Interviewer: The target is an HTH gntR-type domain-containing protein from Catellatospora: MPISPPYAANIIADIRRQIAAGELKSGDQLPSLPALREHYGCSLGSVRNALDRLKASGELTSHQGIGYFVP

The starting minibinder is: MSEEELERRVRRARLSPRAAEEFVEEARRRAREAGFSEDEVGTLAGTVRWAAAFGSFSERLIARLKRNPELYRLYLEILRRIVRRGEQ

The two are predicted to dock like this:
Amino acid sequence: MPISPPYAANIIADIRRQIAAGELKSGDQLPSLPALREHYGCSLGSVRNALDRLKASGELTSHQGIGYFVP
Amino acid sequence: MSEEELERRVRRARLSPRAAEEFVEEARRRAREAGFSEDEVGTLAGTVRWAAAFGSFSERLIARLKRNPELYRLYLEILRRIVRRGEQ
Repeated sequence: MPISPPYAANIIADIRRQIAAGELKSGDQLPSLPALREHYGCSLGSVRNALDRLKASGELTSHQGIGYFVP
Repeated sequence: MSEEELERRVRRARLSPRAAEEFVEEARRRAREAGFSEDEVGTLAGTVRWAAAFGSFSERLIARLKRNPELYRLYLEILRRIVRRGEQ
């Protein structure tokens, strides 16, 4: 039985896969944090943690009051 | 049915993550079978994922699809299938 990975790590892996597959392209905005929370079944804090970690690695940018984007 | 009503009905489908992934993979398969480039396949798949998995519709993503009317027509057909799945 697989132990569920931390939600943030799962979200990070999923977003990286979408970028690599060309589903998310340079300049694209990610879905809202509430939409991501609903999809992944986790807290807003977990979603924010995942997106902030992708920001720290340079894989996303953010625009205050708007959302997260693929550079 | 207007595109706005279609979008509302897709949001109401509330697909499971597995069902949403099935529609994303169908989008890839049908786009590849129709001869679209990998860039176009990715664009369609991503836009379908927004709709099927996140219940979200981006004007920018949809405008990108509309540059290719055949690709946009395929997108709309997949949305209609999502609605039918959710209403069963």

Designer: All the structures and binding effects we discuss are computed predictions, not measurements.

Interviewer: The first trial is Val24Arg+Phe54Asp. In the binder, Val24 on helix 2 grazes target Glu23, while Phe54 on helix 3 rests against target Pro31, Ala35, Leu36 and His39. Would this variant be a stronger or a weaker candidate for binding?

Designer: Much weaker, the prediction suggests, with no reliable bound arrangement. A charged aspartate probably suits that largely nonpolar patch poorly, though Arg24 may share the blame.

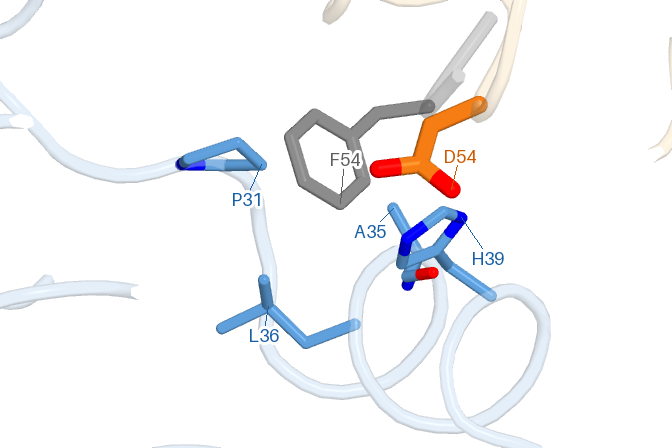
Phe54Asp is overlaid on the earlier pose, with the old side chain gray, the new one orange, and target Pro31, Ala35, Leu36 and His39 blue. Only one of the repeated predictions is pictured each time, with dashes for its possible hydrogen bonds; the discussion ignores those that don't recur across predictions.

Interviewer: Is Phe54Leu alone, at that same patch, likely to make the binder stickier?

Designer: No, it is predicted to be far less sticky, again without a dependable placement. Leucine is still hydrophobic, so the patch may need the breadth of the aromatic ring.

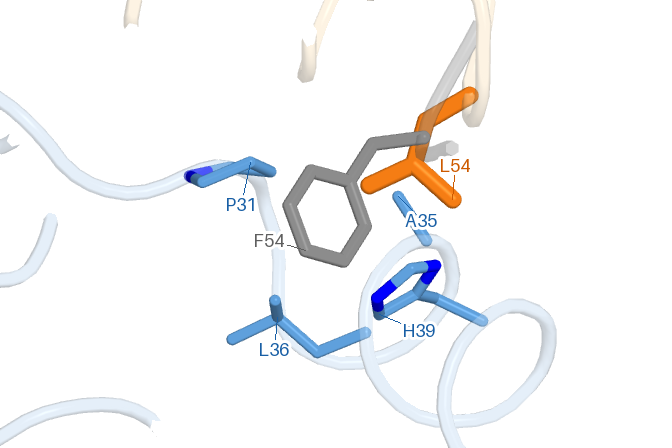
Phe54Leu is shown with target Pro31, Ala35, Leu36 and His39.

Interviewer: Binder Ala53, in helix 3, hydrogen-bonds through its backbone to target His39. What happens to binding if we go with Ala53Gly?

Designer: Predicted binding gets weaker, and the binder's position becomes uncertain. Glycine has the same backbone bonding groups, so its extra flexibility may be the cost.

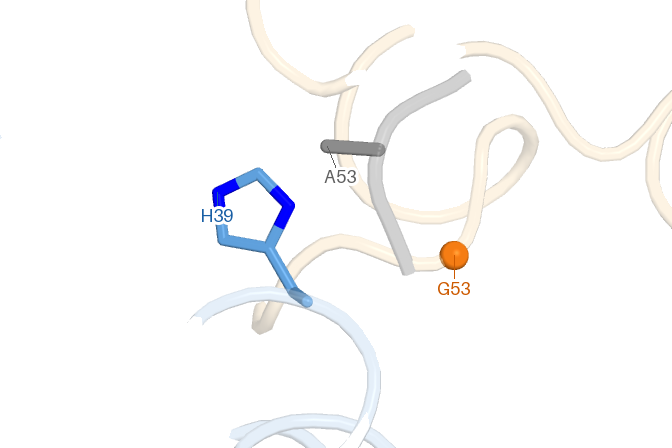
Ala53Gly is overlaid on the earlier pose beside target His39.

Interviewer: Binder Leu61, in helix 4, only brushes target Asp28. Would Ala53Gly+Leu61Met be a stronger or a weaker candidate than the start?

Designer: Much stronger in the prediction, and it becomes the working design. Gly53 keeps the backbone bond to target His39, Met61 settles against target Asp28, and binder Arg49 no longer sits near the like-charged target Arg17. Since Ala53Gly alone hurts, Met61 appears to make the difference, perhaps because its longer, flexible chain reaches the surface better. Whether it needs Gly53 is untested.

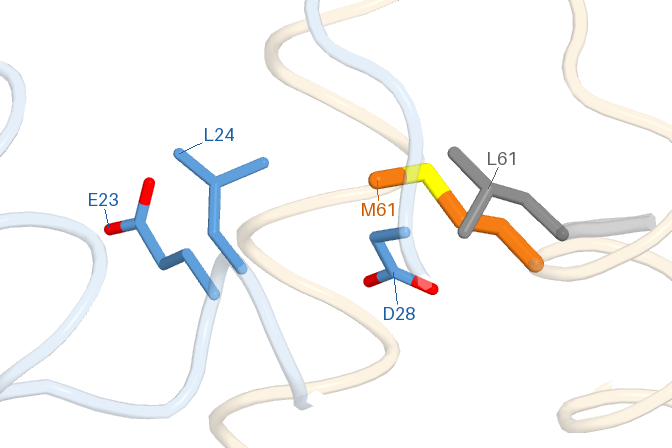
Leu61Met is shown with target Glu23, Leu24 and Asp28.

Interviewer: Arg14, in a binder loop, forms a salt bridge with target Glu38. Arg60, in binder helix 4, hydrogen-bonds to the target's Ser26 backbone, lies against its Gly27 and Asp28, and pairs with the charge of Asp28. Is Arg14Phe+Arg60Asn likely to make the binder stickier?

Designer: No, it is expected to be far less sticky. Phe14 leans on target Glu38, and Asn60 bonds to the target's Gly27 backbone. Both salt bridges disappear, which plausibly explains the drop.

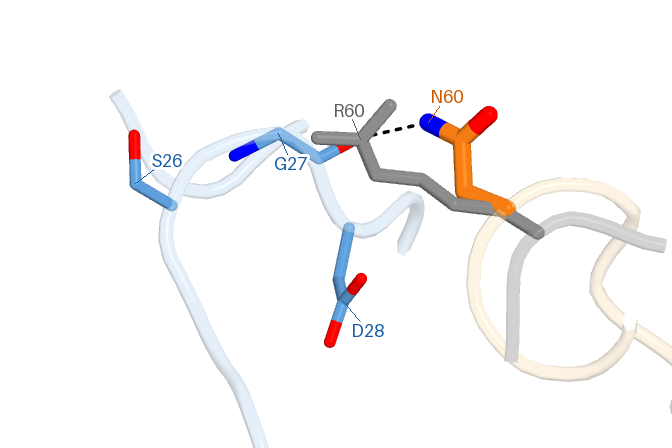
Arg60Asn is shown with target Ser26, Gly27 and Asp28.

Interviewer: Binder Gly42, in helix 3, skims target Ala21, Gly22, Glu23 and Lys25. What happens with Gly42Lys?

Designer: Modelled binding gets much weaker. Lys42 presses on target Gly22, and binder Asp39 loses its backbone hydrogen bond to target Lys25. A long side chain probably crowds a spot where the helix approaches the target closely.

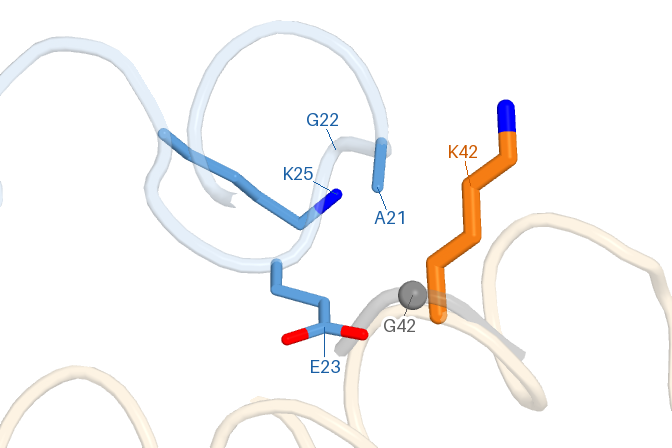
Gly42Lys is shown with target Ala21, Gly22, Glu23 and Lys25.

Interviewer: In the working design, Phe54 still covers target Pro31, Ala35, Leu36 and His39. Would Phe54Leu be a stronger or a weaker candidate on this background?

Designer: Weaker, by the prediction. Leu54 holds on to target Leu36 and His39 but gives up Pro31 and Ala35. Binder Pro17 also leaves target His39, and binder Arg49 is back near target Arg17. Leucine seems too small to span the patch.

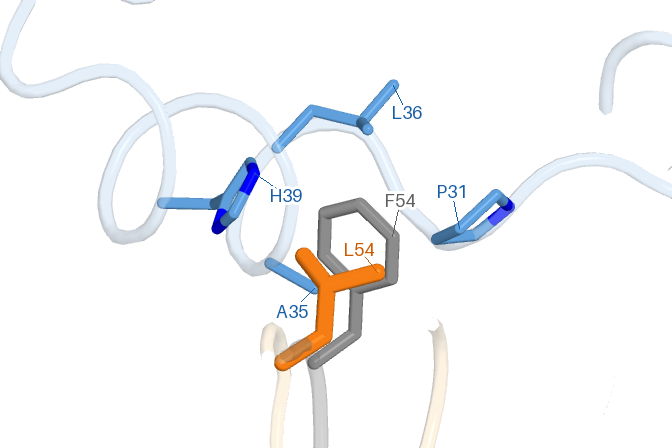
Phe54Leu is drawn among target Pro31, Ala35, Leu36 and His39.

Interviewer: Binder Ala19, in helix 2, has no lasting contact with the target, while binder Arg60 engages the target loop from Ser26 to Asp28. Is Ala19Glu+Arg60Asn likely to be stickier?

Designer: No, it is computed to be less sticky. Glu19 finds no steady partner either, Asn60 only grazes target Gly27 and Asp28, and binder Asp39 loses its backbone bond to target Lys25. Losing arginine's reach and charge is the likelier cause, although this pair cannot establish that.

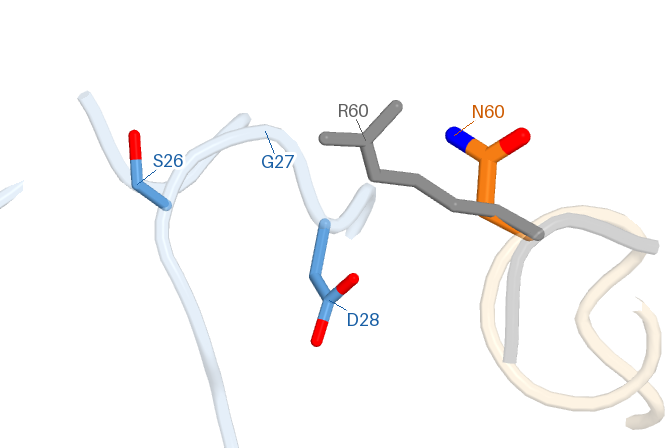
Arg60Asn is drawn beside target Ser26, Gly27 and Asp28.

Interviewer: What happens if we go with Gly53Ser, where the binder's backbone bonds to target His39?

Designer: Predicted binding gets much weaker. Ser53 keeps that bond, but binder Pro17 loses its contact with target His39. The hydroxyl may disturb the local fit. Size alone is a doubtful explanation, since alanine does better than glycine in the starting design.

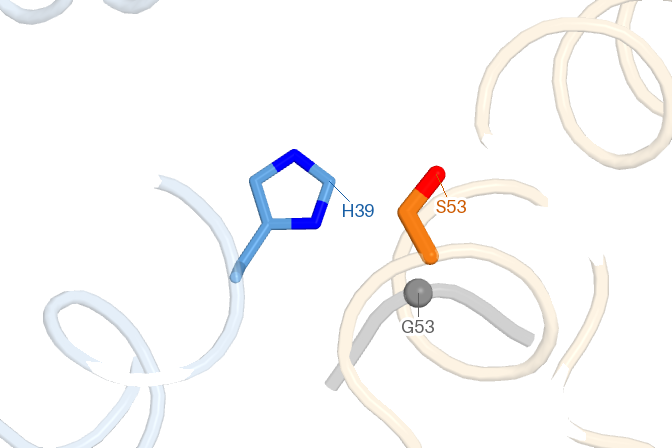
Gly53Ser is shown with target His39.

Interviewer: Binder Trp50, in helix 3, lies across target Gln29, Leu30 and Pro31. Would the Trp50Asn variant be a stronger or a weaker candidate?

Designer: Stronger, it seems from the prediction, so Asn50 joins the working design. It makes only glancing contact with target Pro31, but binder Arg60 gains a hydrogen bond to the target's Gly27 backbone. Removing the bulky ring may let that target loop sit better against the binder, outweighing the lost packing.

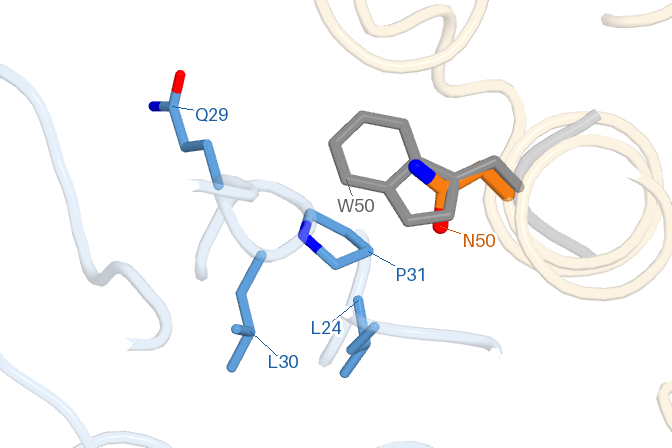
Trp50Asn is shown with target Leu24, Gln29, Leu30 and Pro31.

Interviewer: Binder Arg60 now bonds to the backbones of target Ser26 and Gly27 and keeps its salt bridge to target Asp28. Is Arg60Phe likely to make the binder stickier?

Designer: No, far less sticky is the prediction. Phe60 rests on target Asp28, but the hydrogen bonds and salt bridge are gone. Nonpolar bulk apparently cannot replace them at this polar loop.

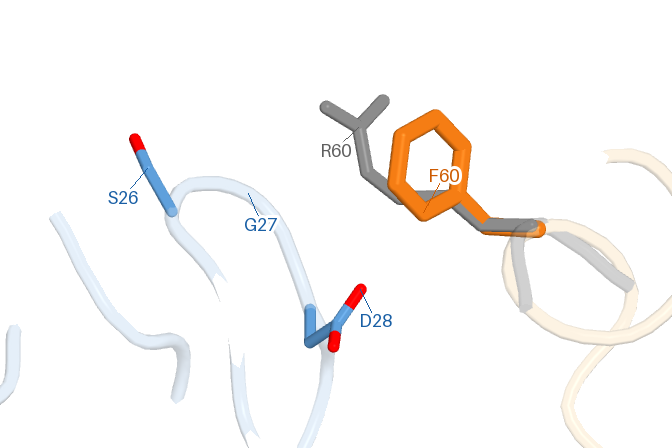
Arg60Phe is shown with target Ser26, Gly27 and Asp28.

Interviewer: Binder Arg28, in helix 2, lies against target Glu23 in a salt bridge, and Arg60 holds that same target loop. What happens with Arg28Met+Arg60Lys?

Designer: Computed binding gets much weaker, and the binder shifts on the target. Met28 has no consistent contact, and Lys60 scarcely reaches target Asp28. Lysine keeps the charge but lacks arginine's broad array of hydrogen-bond donors. That may matter, as may the lost bridge to target Glu23.

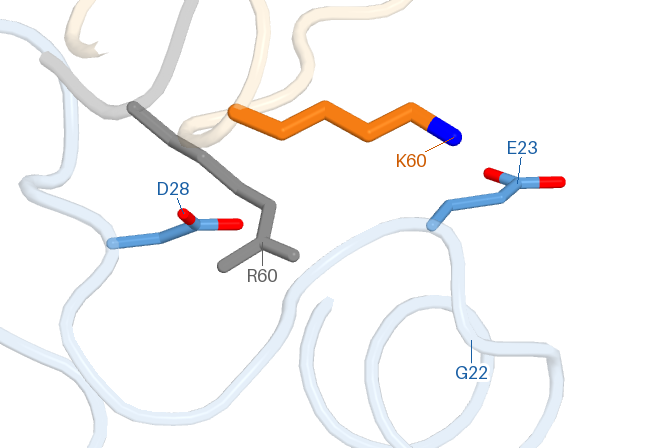
Arg60Lys is shown with target Gly22, Glu23 and Asp28, the old binder overlaid on the new pose.

Interviewer: Binder Asp39, in helix 3, meets target Lys25 with a backbone hydrogen bond and a salt bridge. Binder Phe54 now touches target Tyr40 as well as its earlier patch. Would Asp39Leu+Phe54Gln be a stronger or a weaker candidate?

Designer: Much weaker as modelled, with no trustworthy complex to inspect. The pair removes a charge facing lysine and puts a polar group at a nonpolar patch, so either mutation could be responsible.

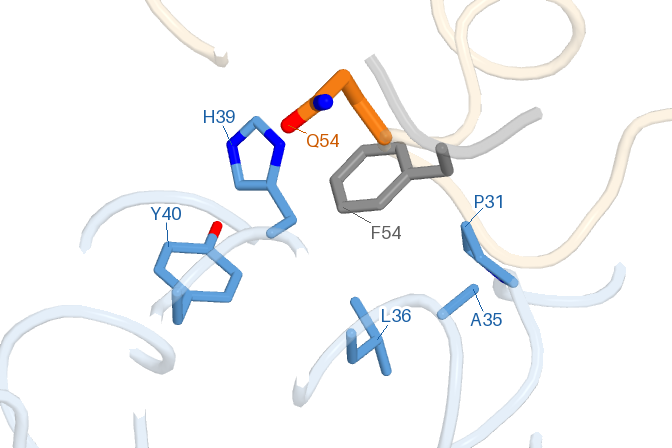
Phe54Gln is overlaid on the earlier pose with target Pro31, Ala35, Leu36, His39 and Tyr40.

Interviewer: Binder Arg14 pairs with target Glu38, and binder Pro17, in helix 2, sits against target His39. Is Arg14Ser+Pro17Asn likely to be stickier?

Designer: No, predicted binding is roughly unchanged, and the working design stays as it is. Ser14 loses the salt bridge, while Asn17 hydrogen-bonds to both the backbone and side chain of target His39. The gain may offset the loss, or neither may matter much.

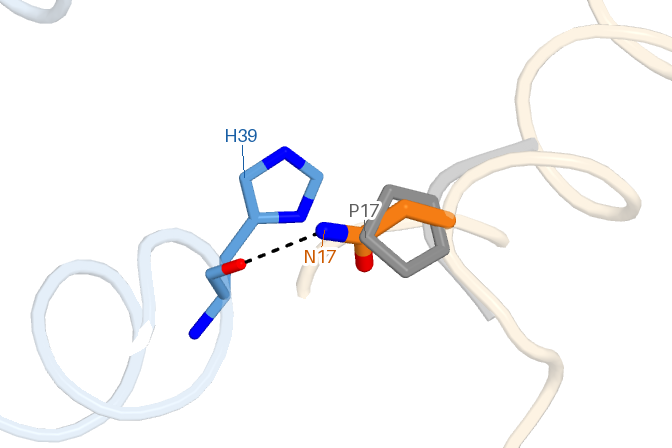
Pro17Asn is shown with target His39.

Interviewer: Binder Ala45, in helix 3, nestles against target Glu23. What happens if we go with Ala45His?

Designer: Binding is expected to get much weaker, and no convincing placement emerges. The likely problem is that a histidine ring cannot fit where a methyl group does.

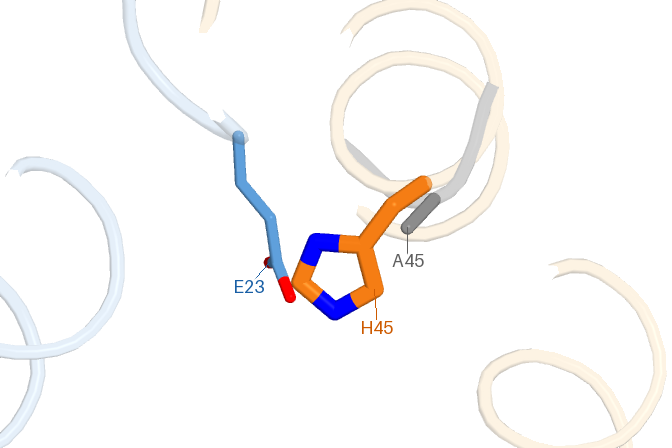
Ala45His is overlaid on the earlier pose beside target Glu23.

Interviewer: Binder Thr43, in helix 3, lightly contacts target Gly22 and Lys25, while Phe54 covers its usual target patch. Would Thr43His+Phe54Met be a stronger or a weaker candidate?

Designer: Much weaker, the prediction says. His43 makes a backbone-to-backbone hydrogen bond with target Gly22 and leans on target Lys25, and binder Ser56 picks up target Pro31. But Met54 retains only target Pro31 and His39. Binder Pro17 and Gly53 lose their hold on target His39, and binder Arg49 comes off target Gln18. The losses seem to outweigh the gains, though neither mutation can be singled out.

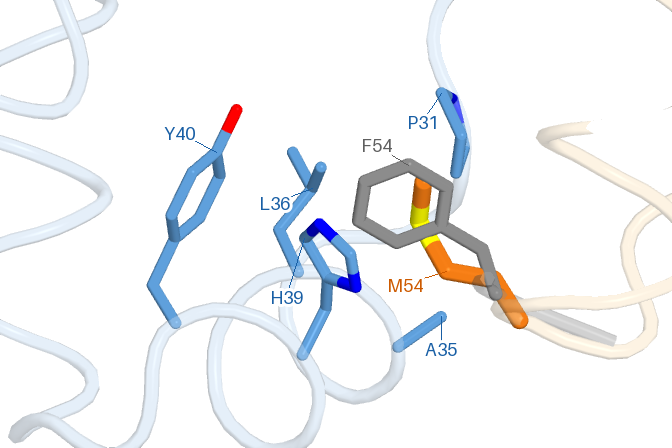
Phe54Met is shown with target Pro31, Ala35, Leu36, His39 and Tyr40.

Interviewer: Which design comes out best overall?

Designer: The one carrying Trp50Asn+Ala53Gly+Leu61Met, which has a confidently modelled interface and is predicted to bind far better than the start: MSEEELERRVRRARLSPRAAEEFVEEARRRAREAGFSEDEVGTLAGTVRNAAGFGSFSERMIARLKRNPELYRLYLEILRRIVRRGEQ

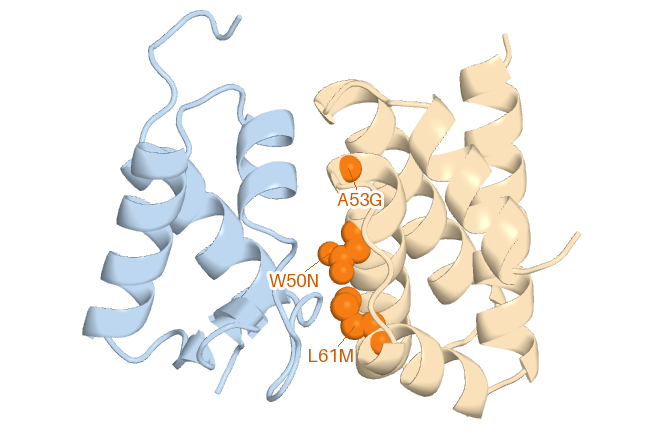
The whole final complex has the target pale blue and the binder pale orange, with the side chains changed from the start as orange spheres.

Interviewer: What does this target want from a binder?

Designer: The predictions favor phenylalanine at binder position 54, spanning target Pro31, Ala35, Leu36, His39 and Tyr40, and arginine at 60, supplying hydrogen bonds and charge to the target loop from Ser26 to Asp28. They also favor methionine at 61, tested alongside glycine at 53, and asparagine over tryptophan at 50. Binder positions 42 and 45 do best kept small.

Salt bridges surround these in the model: binder Arg28 and Arg49 with target Glu23, binder Asp39 with target Lys25, and binder Arg64 with target Asp28, though none is tested alone. Binder positions 14 and 17 look more negotiable.

The predictions argue against aliphatic or polar replacements at 54, giving up arginine at 60, serine at 53, and bulky side chains where helix 3 runs close to target Gly22 and Glu23.